Nanobody variants against the Defective in cullin neddylation protein

The starting design is a 122-residue nanobody (VHH) modelled against the Defective in cullin neddylation protein from Neoptera. Its CDR3 lies on a largely nonpolar surface of helices and loops, while CDR2 faces an acidic loop.

Target: MMARKRRSTTEINTAENASVPKRRYTSAQRTHLEEMMVFNHKKCLSWYHKYTNDVGELGPEGMEKFCMDIGVDPEDLVMLVLAWKMSAKSMGYFSSAEWLKGLTELQCDSVKKLQSKLESLRLYFNDPLAFKSIYRYAYDFARDKDQRSMDIETAKLMLNLLLGKQWKLYTLFAKFIDQSKYRVINKDQWCNILEFSRSIATDLANYDIDGAWPVMLDEFVDWIKNSNS

Starting design: AVQLQASGGGFVQPGGSLRLSCAASGFTSSLFYMNWFRQAPGKEREFVSEIRVSDGRTYYADSVKGRFTISRDNSKNTVYLQMNSLRAEDTATYYCAKTVRIPLTGVENQYWGQGTQVTVSS

Co-folded model of the target and the binder:
Amino acid sequence: MMARKRRSTTEINTAENASVPKRRYTSAQRTHLEEMMVFNHKKCLSWYHKYTNDVGELGPEGMEKFCMDIGVDPEDLVMLVLAWKMSAKSMGYFSSAEWLKGLTELQCDSVKKLQSKLESLRLYFNDPLAFKSIYRYAYDFARDKDQRSMDIETAKLMLNLLLGKQWKLYTLFAKFIDQSKYRVINKDQWCNILEFSRSIATDLANYDIDGAWPVMLDEFVDWIKNSNS
Amino acid sequence: AVQLQASGGGFVQPGGSLRLSCAASGFTSSLFYMNWFRQAPGKEREFVSEIRVSDGRTYYADSVKGRFTISRDNSKNTVYLQMNSLRAEDTATYYCAKTVRIPLTGVENQYWGQGTQVTVSS
Repeated sequence: MMARKRRSTTEINTAENASVPKRRYTSAQRTHLEEMMVFNHKKCLSWYHKYTNDVGELGPEGMEKFCMDIGVDPEDLVMLVLAWKMSAKSMGYFSSAEWLKGLTELQCDSVKKLQSKLESLRLYFNDPLAFKSIYRYAYDFARDKDQRSMDIETAKLMLNLLLGKQWKLYTLFAKFIDQSKYRVINKDQWCNILEFSRSIATDLANYDIDGAWPVMLDEFVDWIKNSNS
Repeated sequence: AVQLQASGGGFVQPGGSLRLSCAASGFTSSLFYMNWFRQAPGKEREFVSEIRVSDGRTYYADSVKGRFTISRDNSKNTVYLQMNSLRAEDTATYYCAKTVRIPLTGVENQYWGQGTQVTVSS
């Protein structure tokens, strides 16, 4: 029975750390190194408060400083992954509870620890299930809380960031939207744009006009066909 | 290139009215607010009014509330500031600005136009 002979990685690391690093460091250096590696809830919360405004919330100005400190462009998609990990409710804001939820899961209580995780966070976009979850999350995250639907300008920006590189028809879709009368996108349209981008061939050969696609996508397909006349 | 052009300033007597215009060009799309600010000689620039372009929601500084009205013309990509019951202390250079909220983070970038002079004097 080979599967039960191994200890967990945590148990192995604990035993090896207790026996080996002790001889390579002084007691004070070893305690400091251990504290730097172990997630500290109070340190994480103190770090949050470096970015809070006069009412104790991390808002747009704090977000800009946070991006600068971790070396991330404010338009970098990794910020959406981070918000998704936090279950952040509104673009531009992290509550202390959202901050702690996401950073506890990531075990990050400092700028340097988070910087070391950025590349692994970006890999979520390579997982089709994670991408779909993040894409669907982005709708409610990016829309104004006061509105039931996402305004068309926000939708265009978010679609460009999420789909603009990988969806070959994106440039045509953006042009279609610009010429259309649509002023908002609802969540059903938002979710079906992703499904369209993944499943419909660039020549539209497999598009079923009688299928269950939203009217917006029927109109987009007709618009392409008429533009190719 | 993004450009903002403010116009409609001038000389007016106390109690009079002026209408400022701010035309925006070079903007393709974004989540944004249009703003008016003003700066009197020797004073810091101060907020006057804001309109959210998507739904028309408006905000005003206390000093102008009830006298100034911000509005928009979506067909011309233009924002207006109707200034009524003008006072000597309203004398300033008026600037329009566009505040763009960056998607994902809500970080705000602000773009400024050249100002237009408003002088309220008897």

Numbering runs sequentially along each chain and follows no antibody scheme. Binder R52 forms salt bridges with target D144 and D146, and binder R57 also pairs with D146. In CDR3, I102, P103, L104, T105 and V107 cover a patch that includes target M63, P74, L77, M79, L80, M158 and L161.

All structures and rankings here are computed predictions, not measurements. Each design is compared with the parent, the best design so far.

1. What does S30G do in CDR1? Result: The design ranks better and becomes the parent. Serine only grazes target E153 and L157, and glycine just brushes L157. The pose shifts, bringing binder L31 and S54 against target E153 and taking S54 off target D151. Glycine's backbone freedom may allow this reseating.

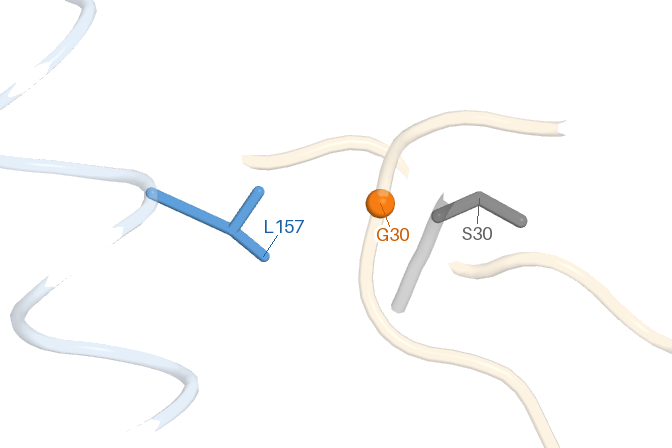
S30G near target L157, with the old binder laid onto the new pose, the old side chain in gray, the new residue in orange and the target in blue. Each close-up shows one of several predicted models, with close polar atoms joined by dashes; the text counts only contacts that most of the models share.

2. How does R52K fare in CDR2? Result: It ranks about level, so the parent stays. Lysine keeps arginine's salt bridge to target D144 and adds one to D151, while binder E108 meets target P60. Binder D55, however, now sits near the like charge of target D144, which may offset the gains.

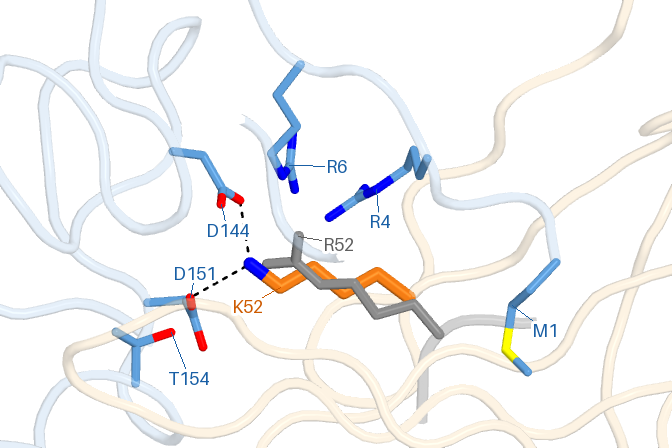
R52K with target residues including D144, D151 and T154.

3. What follows from I102W in CDR3? Result: The design ranks worse and is set aside. Isoleucine rests on target P74 and E75, but tryptophan keeps only E75, and binder L104 loses its own contact with that residue. The bulky ring probably fits this spot less closely.

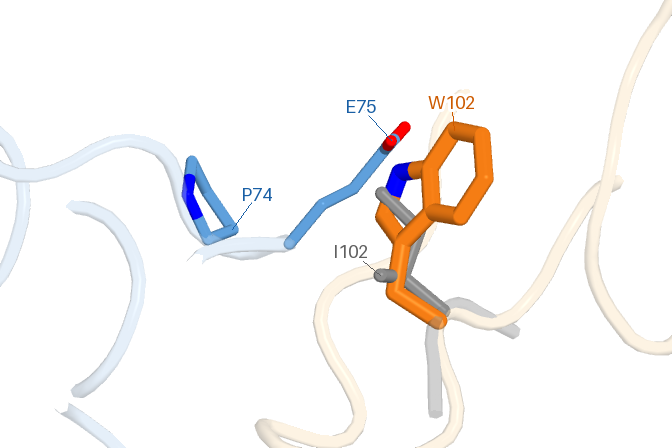
I102W beside target P74 and E75.

4. How does R101Y compare? Result: It ranks worse, and arginine stays. This CDR3 residue gives up a hydrogen bond to the backbone of target M91 and, as tyrosine, leans on target R4. The new contact apparently does not replace what arginine provides.

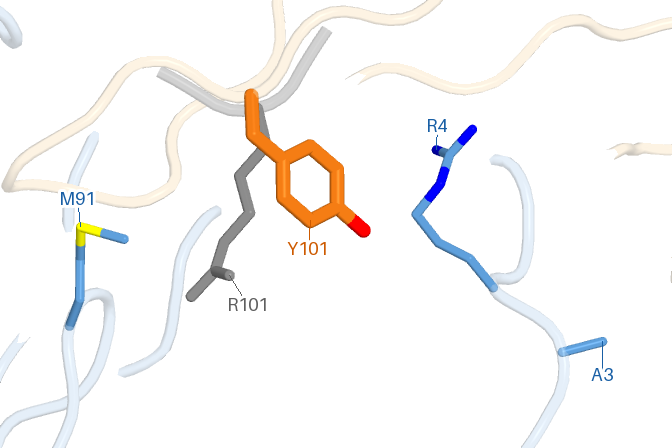
R101Y with target A3, R4 and M91.

5. What is the effect of Y59I in CDR2? Result: The ranking is essentially unchanged, and the parent is kept. Tyrosine touches target M2, whereas isoleucine finds no lasting partner. That contact near the target's N-terminus therefore seems to contribute little.

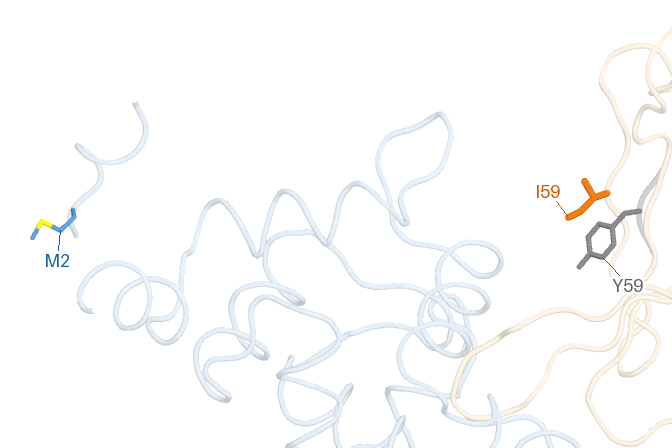
Y59I near target M2.

6. What happens with T105L in CDR3? Result: This design ranks worse and is dropped. Leucine still meets target M63 and M79 and reaches F141, but loses threonine's packing and hydrogen bond at P74. The pose shifts: binder N109 gains target P60, while binder L31 leaves target E153, T154 and L157. A small side chain able to bond to the P74 backbone seems to suit the site better than extra nonpolar bulk.

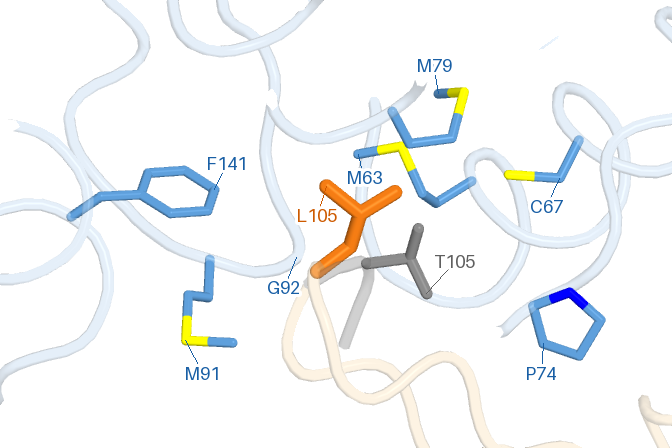
T105L among target residues including M63, P74, M79 and F141.

7. Where does L31I in CDR1 rank? Result: It ranks better and is carried forward. Leucine lies against target E153, T154 and L157, while isoleucine keeps only T154, which also gains a hydrogen bond from binder R52. Branching closer to the backbone may help this region settle, though the contacts alone give no clear explanation.

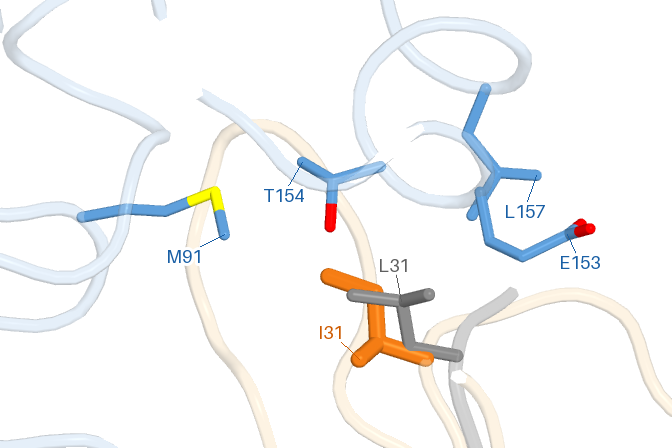
L31I with target M91, E153, T154 and L157.

8. What does V107H do in CDR3? Result: The design ranks far worse, and valine stays. Valine nestles against target M63, E64 and P74. With histidine, the nanobody cannot be placed reliably, so new contacts cannot be read. A larger, polar ring plausibly suits this spot poorly.

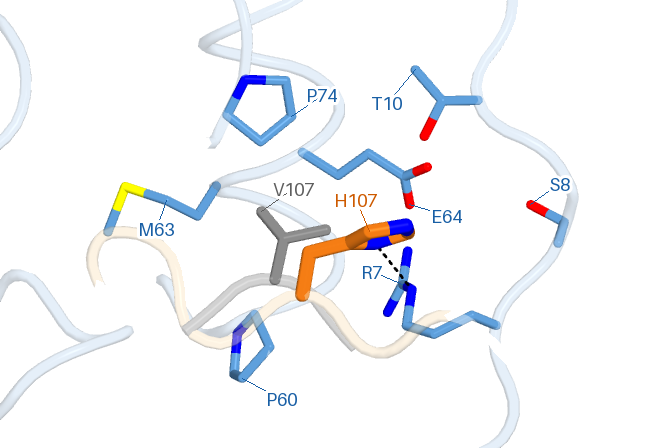
V107H with target residues including M63, E64 and P74.

9. How does G106T fare in the same loop? Result: It ranks far worse and is not kept. Glycine lightly brushes target P60, M91 and G92, and the variant yields no dependable pose. The loop may lack room for a side chain here, or need a backbone shape that glycine adopts easily.

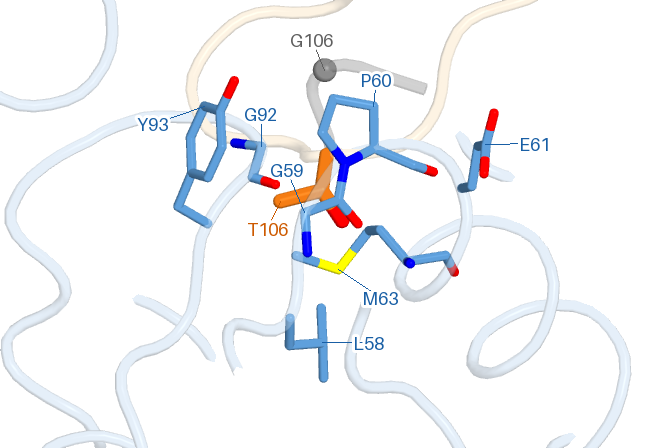
G106T laid onto the parent's pose, near target residues including P60, M63 and G92.

10. What does R52K do in the parent that now carries I31? Result: The design ranks better and becomes the parent. Arginine here already pairs with target D144 and D151, and lysine keeps those salt bridges while losing the hydrogen bond to target T154. Binder S54 gains a hydrogen bond to D151, perhaps outweighing binder D55's approach to both target aspartates. Comparison with design 2 shows that a substitution's outcome can depend on its background.

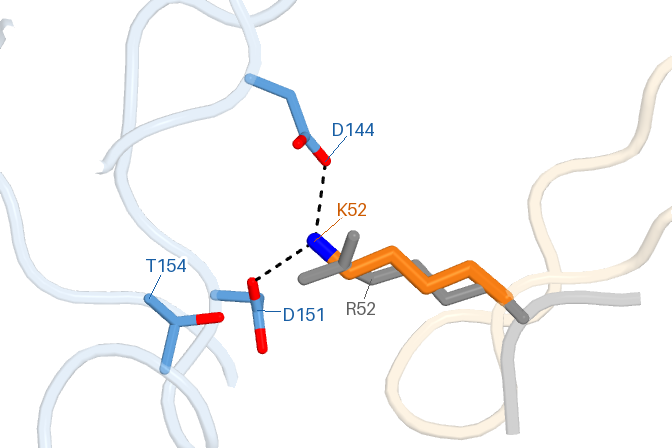
R52K beside target D144, D151 and T154.

11. What comes of N35R in CDR1? Result: The ranking is worse, so asparagine remains. Neither residue makes sustained contact with the target, and binder I31 gains packing against target L157. These contacts do not explain the decline.

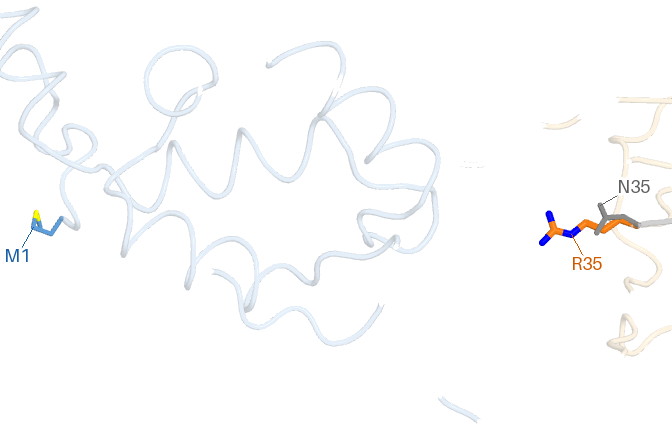
N35R with target M1.

12. How does L104V in CDR3 compare? Result: The two designs rank about equally, and leucine is retained. Valine keeps target L77, L80 and M158, loses E75 and L161, and picks up M79. Binder P103 also settles against target L157 and M158, which may compensate for the shorter side chain.

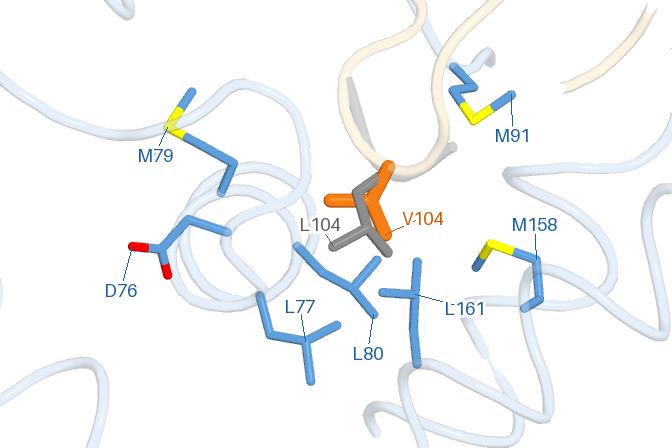
L104V among target residues including L77, M79, L80, M158 and L161.

13. What is the effect of R57S in CDR2? Result: It ranks worse, leaving the parent in place. Arginine lies along target D144 and Q147 and forms salt bridges with D144 and D146, none of which serine maintains. Binder R101 also loses its salt bridge to D144 and sits near the like charge of target R4. The acidic loop appears to favor a long, positive partner.

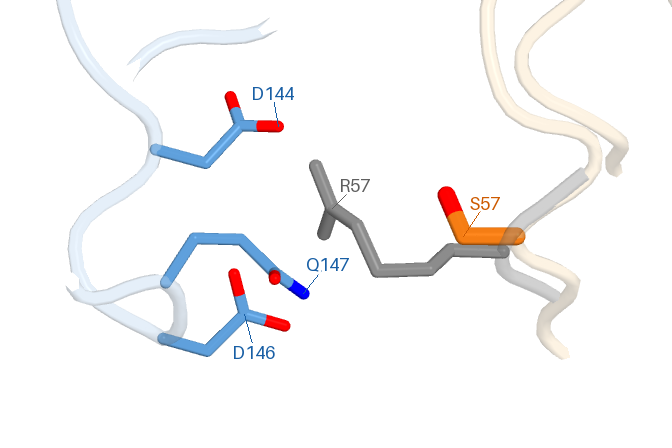
R57S with target D144, D146 and Q147.

14. What happens with S29I in CDR1? Result: This design ranks far worse and is discarded. Serine only skims target L157, yet isoleucine leaves the nanobody's placement uncertain. So slight a contact does not account for the drop, though a bulky nonpolar residue might alter the loop's shape.

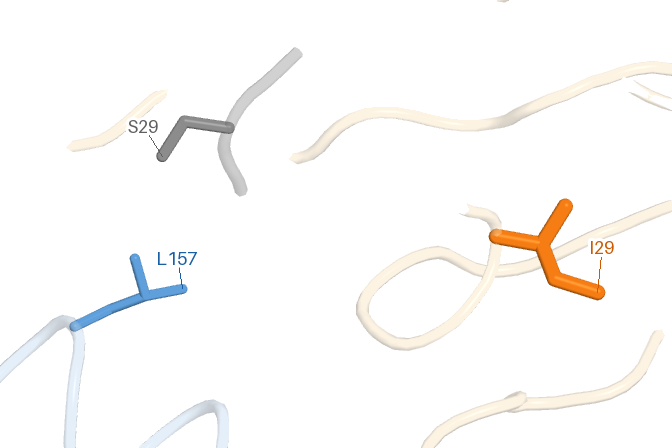
S29I laid onto the parent's pose, near target L157.

15. Where does G106Q in CDR3 rank? Result: Far worse than the parent, so glycine stays. Its light contacts with target P60, M91 and G92 give way to a complex with no trustworthy arrangement. Flexible glutamine and branched threonine both fare badly, which suggests that glycine's small size or backbone freedom matters.

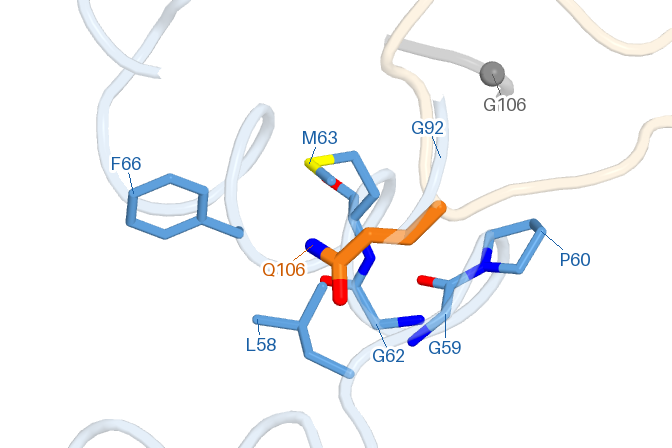
G106Q laid onto the parent's pose, near target residues including P60, M63 and G92.

16. What does V107L do in CDR3? Result: The design ranks far worse and is not carried forward. Leucine retains target E64 and P74 but loses M63. Binder I102 also slips off target P74, and binder R101 loses its salt bridge to target D144. Since leucine is nonpolar like valine, size or shape is the likelier problem, as it may be for histidine.

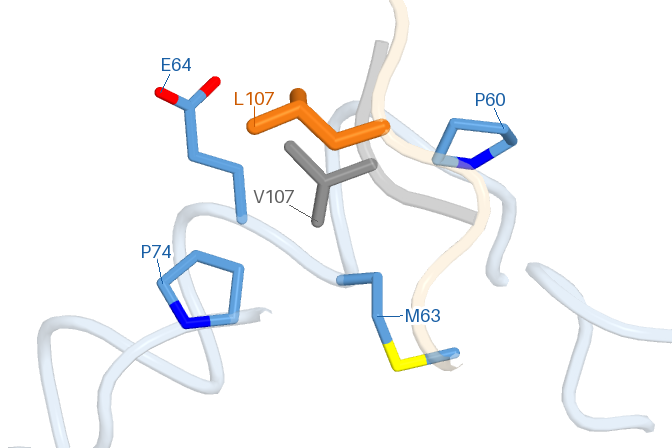
V107L with target P60, M63, E64 and P74.

17. How does K52S fare in CDR2? Result: It ranks far worse, and lysine remains. Serine loses the salt bridges to target D144 and D151 and forms no stable contact in their place. Binder S54 loses its hydrogen bond to D151, and binder R57 its packing against D144. A positive charge here probably helps hold CDR2 against the acidic loop.

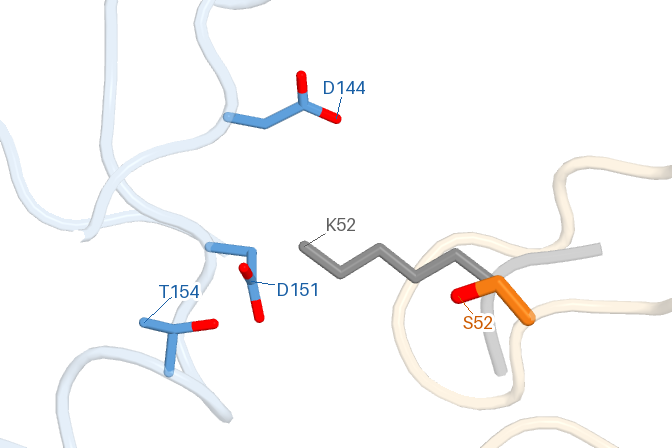
K52S beside target D144, D151 and T154.

The best design overall is design 10, S30G+L31I+R52K. It ranks far better than the start, and its interface is predicted with confidence.

Final design: AVQLQASGGGFVQPGGSLRLSCAASGFTSGIFYMNWFRQAPGKEREFVSEIKVSDGRTYYADSVKGRFTISRDNSKNTVYLQMNSLRAEDTATYYCAKTVRIPLTGVENQYWGQGTQVTVSS

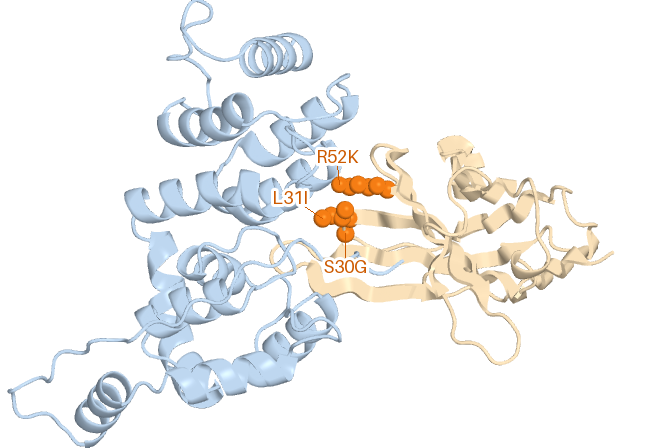
The final complex, with the target in pale blue, the binder in pale orange and the side chains that differ from the start as orange spheres.

What does this target want from a binder? On its nonpolar surface, the predictions favor a closely fitting CDR3. That means an aliphatic residue at binder position 104, where leucine and valine rank alike, a threonine at 105 that bonds to the target backbone, glycine at 106 and compact valine at 107. Isoleucine is preferred to tryptophan at 102.

At the target's acidic loop, around D144, D146 and D151, the predictions favor long, positive side chains at binder positions 52, 57 and 101, with lysine ahead of arginine at 52 once I31 is present. In CDR1, they favor glycine at 30 and isoleucine at 31.

For predicted binding, avoid removing those positive charges, putting isoleucine at binder position 29 or arginine at 35, and adding bulk to CDR3, especially at 106 and 107.